User: The target is an HTH cro/C1-type domain-containing protein from the Microgenomates group.

Target sequence: MGSQQQFGQNIKSARNKTGLTQQQIADKAKMHVNYYARIERGGENPSYEALEKIVKALGIKSSEVLPF

Starting antibody Fv, numbered sequentially along each chain: VH: EVQLQESGAELMKPGASVKISCKATGYTFTQYDMEWIKQRPGHSLEWIGEIYPDDGTTYYNEKVKGKVTFTADASSNTAYMQLSSLTSEDSAVYYCARPLGGGSYWGQGTTLTVSS VL: DIELTQSPATLSVTPGDSVSLSCRASQSVDNSLHWYQQKSHESPRLLIKYINQLHSGIPSRFSGSGSGTDFTLSINSVETEDFGVYFCQQGIDETITFGGGTKLDIK

Here is the predicted structure of the unmutated complex.
């Protein structure tokens, strides 16, 4: 049950390393910034397709954000 | 055990302001969003918005912009929602909730009645 | 805002019947579709998250299905404790929205 929270934190950490804002990542991932922000805070869990868009926007592999 | 305890029922006159509280216990208050949801009698649930207590970031439903203000007090583990310029349209039950990504926990609801 | 249209508005059944409740979104909500139950004088309770994931403690007679814009909550063999109102909810957009609800009544 903490995995969704940890997953969101890992995404946020990855974005912070890029220096990009939530809006900039959300635009690159073609999703609404409020939805992206909820994912970072652990409020929503993305589908596999949405996760692919996020990790591509961040320029990383999913293994860098999955908590397992 | 996670619990959200809301303040008691309110009877208010039009034009007044009210502040509803939601005290959180059983978890780290600053690590989870707090949502606020409105339900008028016989109506569906309406999302008012949310606050992230860690940094105070707020998101409001555009329909309530200017009417509602969220705050959070980490020292008392309490979230607040202030409603201003009350009208009869504000008469409803108001819930605080920790969203589903955090396990979905709801307060018991605060009934607000606005009557002249 | 994404509109969620639930049907029927009211469904009258006898305990033991199996039922399906519909939720239709005005645009795709991806996997961000969740179901809540609200009994009289109670706070809402999460039943199903992400279309088809049963929330902890929810009986297995509840299930969810669908994709994109069309979603279904199914109750296999309704029990007397299941009567109440059911809401769908999406969180894919700027504003979180709920459907209008389906009231499940005893016949």
């Amino acid at each position: 049950m903490g995995s969704q929270q940890q997953f969101g934190q890992n995404i946020k950490s990855a974005r912070n390393k890029t220096g990009l804002t939530q809006q900039q990542i959300a635009d690159k991932a073609k999703m609404h910034v409020n939805y992206y922000a909820r994912i970072e805070r652990g409020g929503e869990n993305p589908s596999y397709e949405a996760l692919e868009k996020i990790v591509k926007a961040l320029g990383i592999k999913s293994s860098e954000v999955l908590p397992f | 055990e996670v619990q959200l305890q809301e303040s008691g029922a309110e009877l208010m006159k039009p034009g007044a302001s009210v502040k509803i509280s939601c005290k959180a216990t059983g978890y780290t208050f600053t690590q989870y969003d707090m949502e606020w949801i409105k339900q008028r009698p016989g109506h569906s649930l309406e999302w008012i918005g949310e606050i992230y207590p860690d940094d105070g970031t707020t998101y409001y439903n555009e329909k309530v912009k200017g009417k509602v203000t969220f705050t959070a007090d980490a020292s008392s583990n309490t979230a607040y929602m202030q409603l201003s310029s009350l009208t009869s349209e504000d008469s409803a039950v108001y819930y605080c909730a920790r969203p589903l990504g955090g396990g979905s926990y709801w307060g018991q609801g605060t009934t607000l009645t606005v009557s002249s | 805002d994404i509109e969620l249209t639930q049907s029927p508005a009211t469904l009258s059944v006898t305990p033991g019947d199996s039922v399906s409740l519909s939720c239709r979104a005005s645009q795709s909500v991806d996997n961000s579709l969740h179901w809540y139950q609200q009994k009289s004088h109670e706070s809402p309770r999460l039943l199903i998250k992400y279309i088809n994931q049963l929330h902890s403690g929810i009986p297995s007679r509840f299930s969810g299905s669908g994709s994109g814009t069309d979603f279904t909550l199914s109750i296999n063999s309704v029990e007397t404790e299941d009567f109440g109102v059911y809401f769908c909810q999406q969180g894919i957009d700027e504003t979180i929205t709920f459907g209008g609800g389906t009231k499940l009544d005893i016949k």

Expert: All structures and effects on binding here are model predictions, untested by experiment.

User: What does light Asn31Tyr do in CDR-L1?

Expert: It is predicted to impair binding greatly, so the starting design stays. Light Asn31 hydrogen-bonds to the backbone of target Asn45 and rests against Ser47. The ring may be too bulky here, but with no reliable pose for tyrosine, that is a guess.

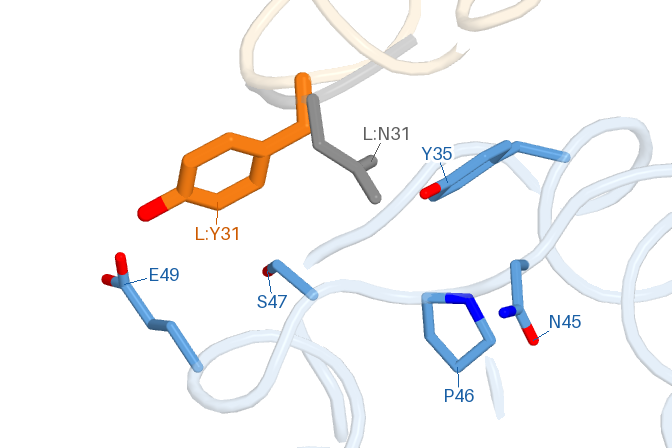
Light Asn31Tyr near target Asn45 and Ser47, with the old side chain gray, the new one orange and target residues blue. Dashes in these pictures mark polar contacts in a single prediction; the discussion ignores those that don't recur across predictions.

User: And light Asp93Gly, in CDR-L3?

Expert: This is predicted to improve binding and becomes the working design. The aspartate's backbone hydrogen-bonds to target Arg38, whereas glycine only grazes target His32. Hydrogen bonds to target Gly43 and Glu44 also disappear, so the contacts don't explain the gain. Glycine may let the loop bend more comfortably.

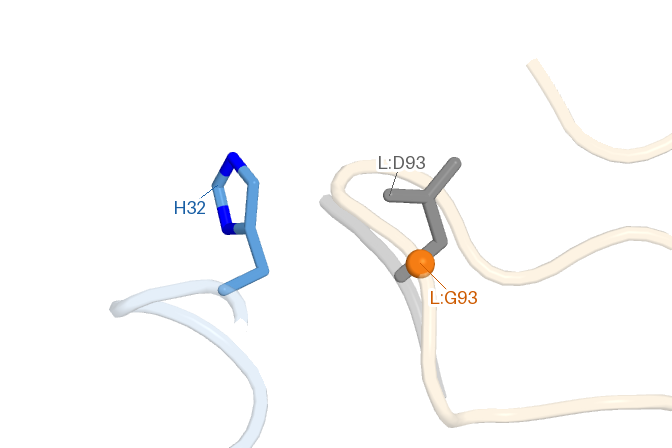
Light Asp93Gly beside target His32.

User: What about heavy Tyr52Asp + light Asn31Leu?

Expert: The pair is far less likely to bind, by the model, and is dropped. In CDR-H2, heavy Tyr52 lies against target Arg41, while aspartate finds no lasting contact despite its complementary charge. Light Leu31 still touches target Ser47 but cannot hydrogen-bond to the Asn45 backbone. Either loss could outweigh the hydrogen bonds gained elsewhere.

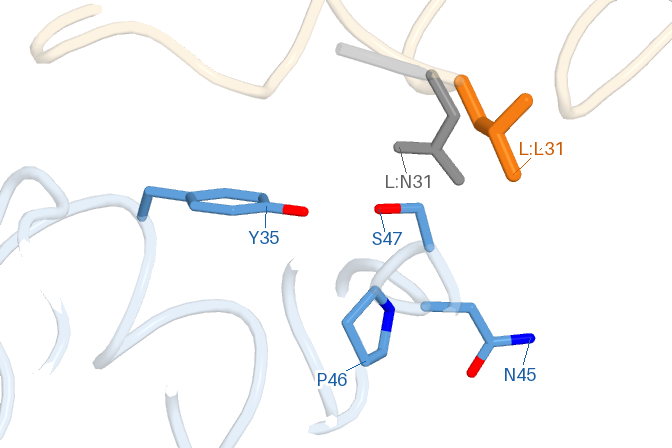
Light Asn31Leu with target Tyr35, Asn45, Pro46 and Ser47.

User: How does heavy Tyr32Trp fare in CDR-H1?

Expert: Predicted binding is about the same, so tyrosine stays. Both rings lie against target Gln5, and tryptophan also reaches Gly42. Neither that nor new CDR-H3 contacts with target Gly43 bring a clear benefit.

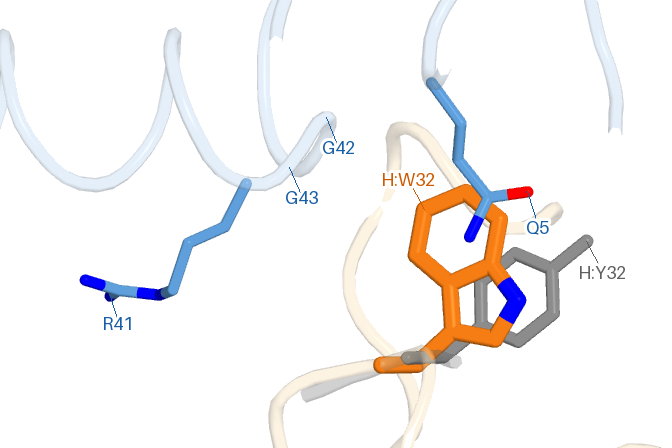
Heavy Tyr32Trp near target Gln5 and Gly42.

User: What happens with light Glu94Arg?

Expert: The model predicts impaired binding, and glutamate is kept. Either residue at this CDR-L3 position leans on target His32 and hydrogen-bonds through its backbone to Asn34, so these contacts don't explain the drop. A positive charge may be less welcome near the target's arginine-bearing helix.

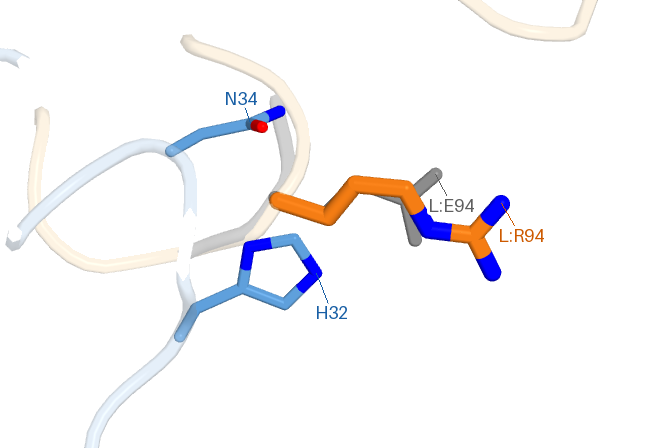
Light Glu94Arg with target His32 and Asn34.

User: And light Asp30Val, in CDR-L1?

Expert: It is predicted to impair binding severely and is rejected. Light Asp30 hydrogen-bonds to target Ser47, though it sits near the similarly charged Glu49. Valine removes that charge pairing but only brushes both residues, and the lost hydrogen bond may be part of the cost.

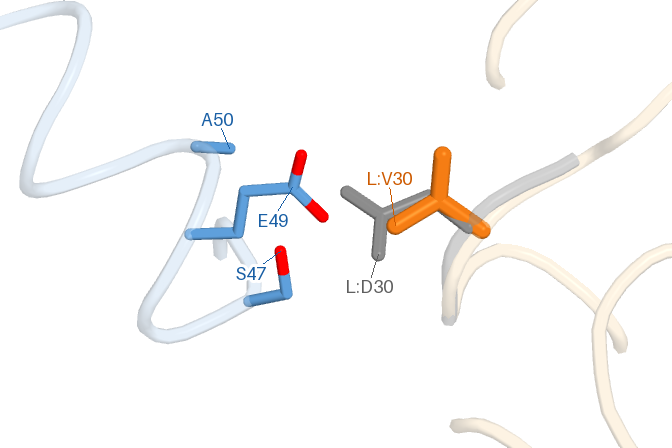
Light Asp30Val near target Ser47, Glu49 and Ala50.

User: What does light Gly93Asn do?

Expert: It makes the design much less likely to bind, by the model, so glycine remains. Where glycine skims target His32, asparagine restores the backbone hydrogen bond to target Arg38. Aspartate and asparagine both make that bond and both fare worse, suggesting that glycine's conformational freedom matters more.

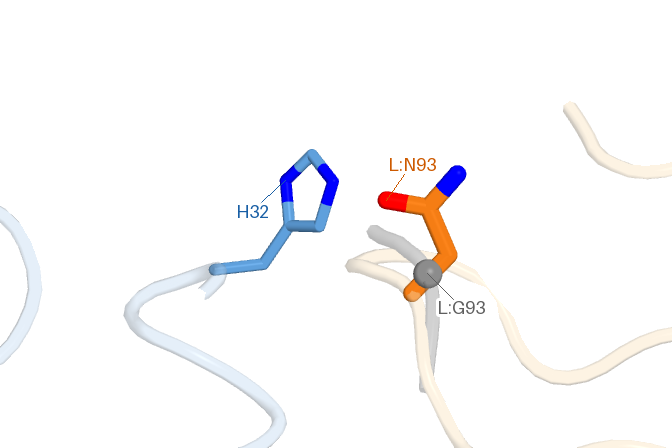
Light Gly93Asn beside target His32.

User: How about heavy Tyr52Phe + light Ser32Asn?

Expert: Together they are predicted to improve binding, giving a new working design. Heavy Phe52 keeps a ring against target Arg41. In CDR-L1, light Ser32 hardly reaches target Glu44, while the longer asparagine hydrogen-bonds to it. Heavy Glu50 also settles against target Arg38. This design alone cannot divide the credit.

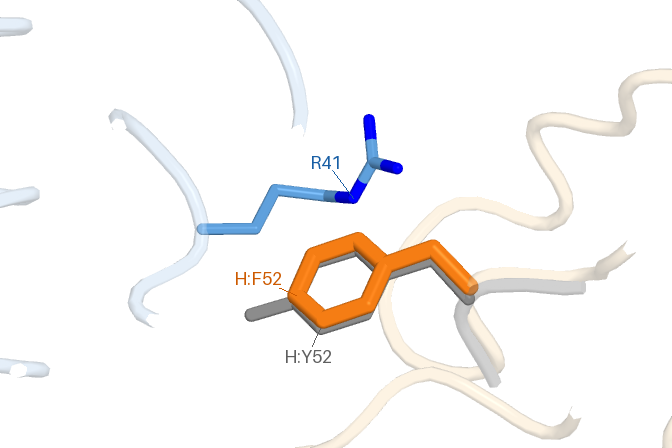
Heavy Tyr52Phe beside target Arg41.

User: And light Asp30Glu + light Ile92Thr?

Expert: Predicted binding is greatly impaired, and neither is kept. Light Glu30 retains the hydrogen bond to target Ser47 and adds a salt bridge to Lys53. In CDR-L3, light Thr92 touches target Tyr35, as isoleucine does. The contacts give no clear cause: the longer acid may fit poorly, or threonine may offer the ring too little nonpolar surface.

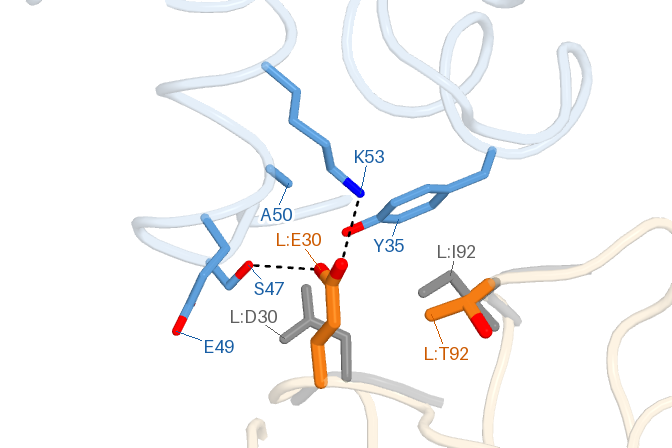
Light Asp30Glu + light Ile92Thr with target Tyr35, Ser47, Glu49 and Lys53.

User: What about light Asp30Asn alone?

Expert: This design is far less likely to bind, by the model, so aspartate stays. Asparagine keeps the hydrogen bond to target Ser47 and replaces the like-charge pairing with a hydrogen bond to Glu49, which looks favorable and leaves the result unexplained. Taken with valine and glutamate, it suggests that a short, negative side chain suits this position.

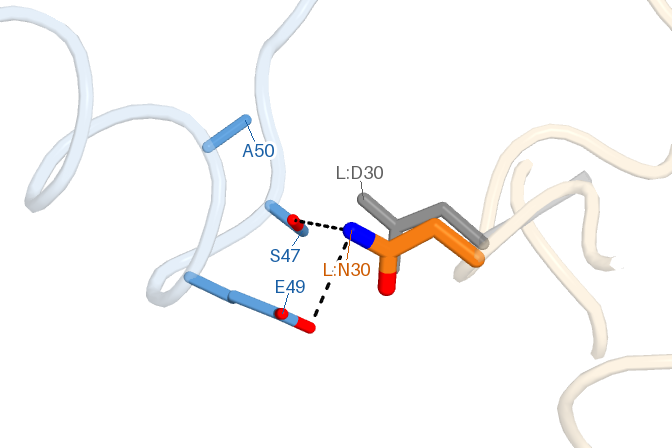
Light Asp30Asn near target Ser47 and Glu49.

User: What does light Gly91Arg do in CDR-L3?

Expert: It is predicted to improve binding and joins the working design. The backbone hydrogen bond to target Arg38 survives, and the new side chain lies against target Glu44 and forms a salt bridge with it. That pairing probably outweighs having the positive Arg38 close by.

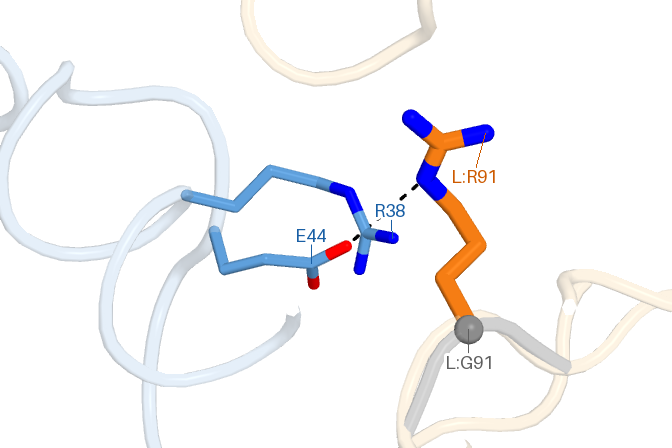
Light Gly91Arg with target Arg38 and Glu44.

User: And light Asn32Arg?

Expert: The model predicts heavily impaired binding, so asparagine is retained. Arginine turns the hydrogen bond with target Glu44 into a salt bridge, bonds to the Asn45 backbone and presses against Tyr35, Pro46 and Ser47. Its neighbors lose out, however: light Tyr50 no longer bonds to target Glu44, light Asn31 leaves Ser47, and heavy Tyr59 loses its bond to Arg41. Despite new bonds elsewhere, the long side chain may crowd the interface.

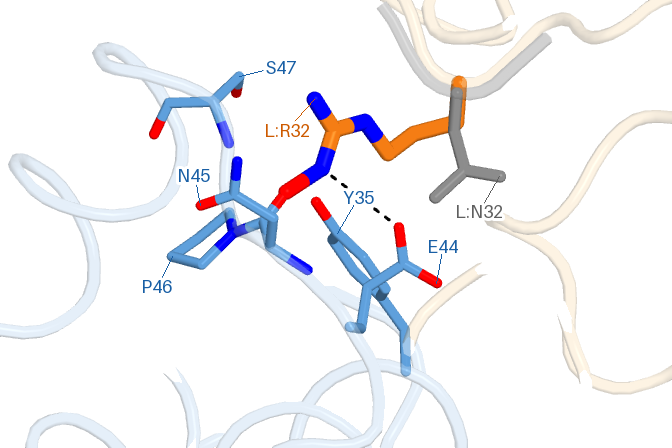
Light Asn32Arg among target Tyr35, Glu44, Asn45, Pro46 and Ser47.

User: How does light Tyr50Lys fare in CDR-L2?

Expert: It is much less likely to bind, by the model, and is set aside. Both residues rest on target Asn45 and hydrogen-bond to its backbone, but only tyrosine bonds to target Glu44. Lysine forms no salt bridge in exchange, so the rigid ring probably positions its polar group better.

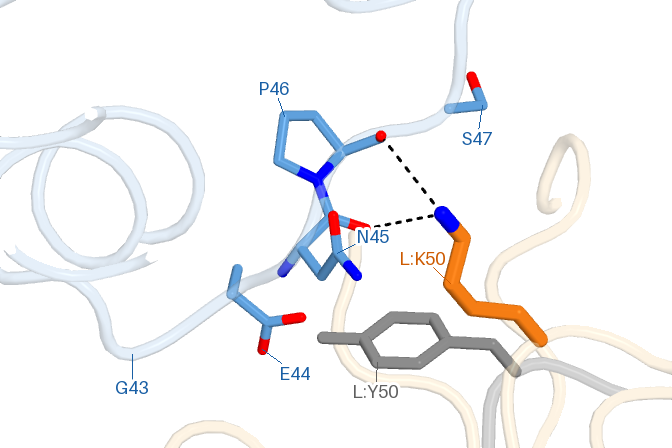
Light Tyr50Lys beside target Glu44 and Asn45.

User: What happens on reverting with heavy Phe52Tyr?

Expert: Predicted binding barely changes, and phenylalanine stays. Either ring lies against target Arg41, and the contacts lost elsewhere with Gln5, Arg41 and Glu44 seem to cost little. This suggests that light Ser32Asn supplied the earlier pair's gain, although the background now includes light Arg91.

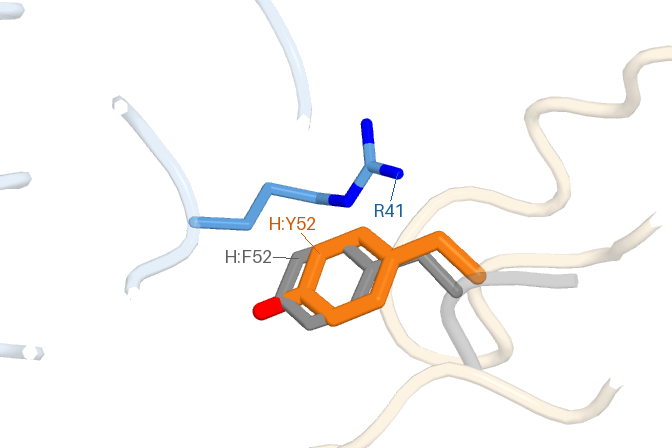
Heavy Phe52Tyr beside target Arg41.

User: And heavy Tyr32Trp in this working design?

Expert: It is about as likely to bind, by the model, so tyrosine is kept. Both side chains simply rest on target Gln5, and the larger ring adds no new partner.

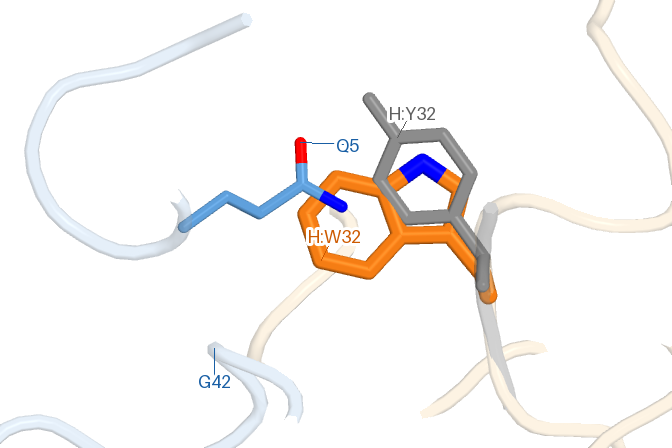
Heavy Tyr32Trp near target Gln5 and Gly42.

User: What about light Arg91Ser + light Glu94Leu?

Expert: The pair is predicted to impair binding and is not adopted. Light Ser91 keeps the backbone bond to target Arg38 but offers Glu44 only a hydrogen bond in place of the salt bridge and close packing. Light Leu94 preserves the contacts with target His32 and Asn34 while giving up the negative charge. Hydrogen bonds elsewhere to target Gln5, Arg41 and Glu44 also vanish. Either substitution could be responsible.

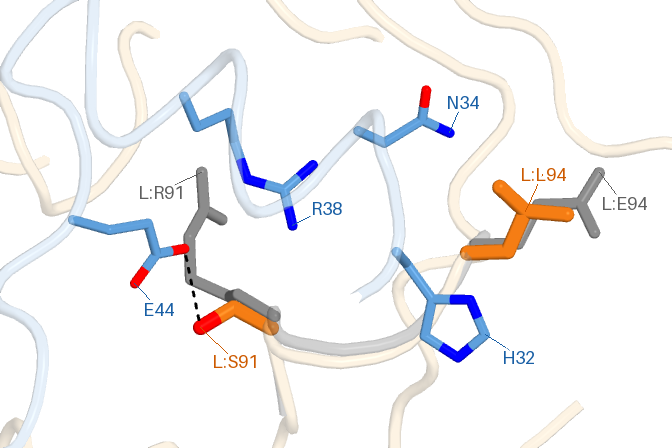
Light Arg91Ser + light Glu94Leu with target His32, Asn34, Arg38 and Glu44.

User: Which design comes out best, and what does this target want?

Expert: The best carries heavy Tyr52Phe + light Ser32Asn + light Gly91Arg + light Asp93Gly. By the model, it is far more likely to bind than the start, and its interface is confidently predicted.

Final sequence: VH: EVQLQESGAELMKPGASVKISCKATGYTFTQYDMEWIKQRPGHSLEWIGEIFPDDGTTYYNEKVKGKVTFTADASSNTAYMQLSSLTSEDSAVYYCARPLGGGSYWGQGTTLTVSS VL: DIELTQSPATLSVTPGDSVSLSCRASQSVDNNLHWYQQKSHESPRLLIKYINQLHSGIPSRFSGSGSGTDFTLSINSVETEDFGVYFCQQRIGETITFGGGTKLDIK

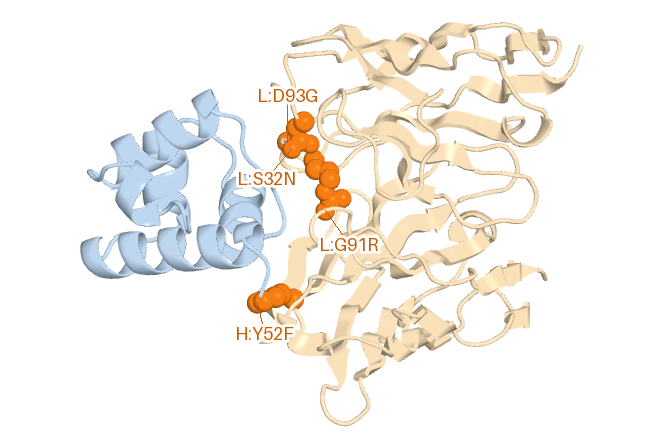
The final complex, with the target pale blue, the binder pale orange and side chains that differ from the start as orange spheres.

The predictions favor meeting target Glu44 with arginine at light 91, asparagine at light 32 and tyrosine at light 50. Near target Ser47, they favor the short, polar light Asp30 and Asn31. Glycine suits light 93, and glutamate is preferred at light 94.

Target Arg41 is best met by an aromatic ring at heavy 52, either phenylalanine or tyrosine, while target Gln5 accepts tyrosine or tryptophan at heavy 32. Salt bridges from heavy Asp33 to target Arg41, and from heavy Glu50 to Arg38 and Arg41, also carry the modelled interface. So does packing by heavy Tyr59 on target Asn34 and Arg41, light Ile92 on Tyr35 and light Ile96 on Arg38, though none of these residues is varied alone.

The predictions disfavor replacing light Asp30, adding bulk at light 31, restoring a side chain at light 93, and putting positive charge at light 32, 50 or 94. An added salt bridge or hydrogen bond appears to help only when the side chain also fits among its neighbors.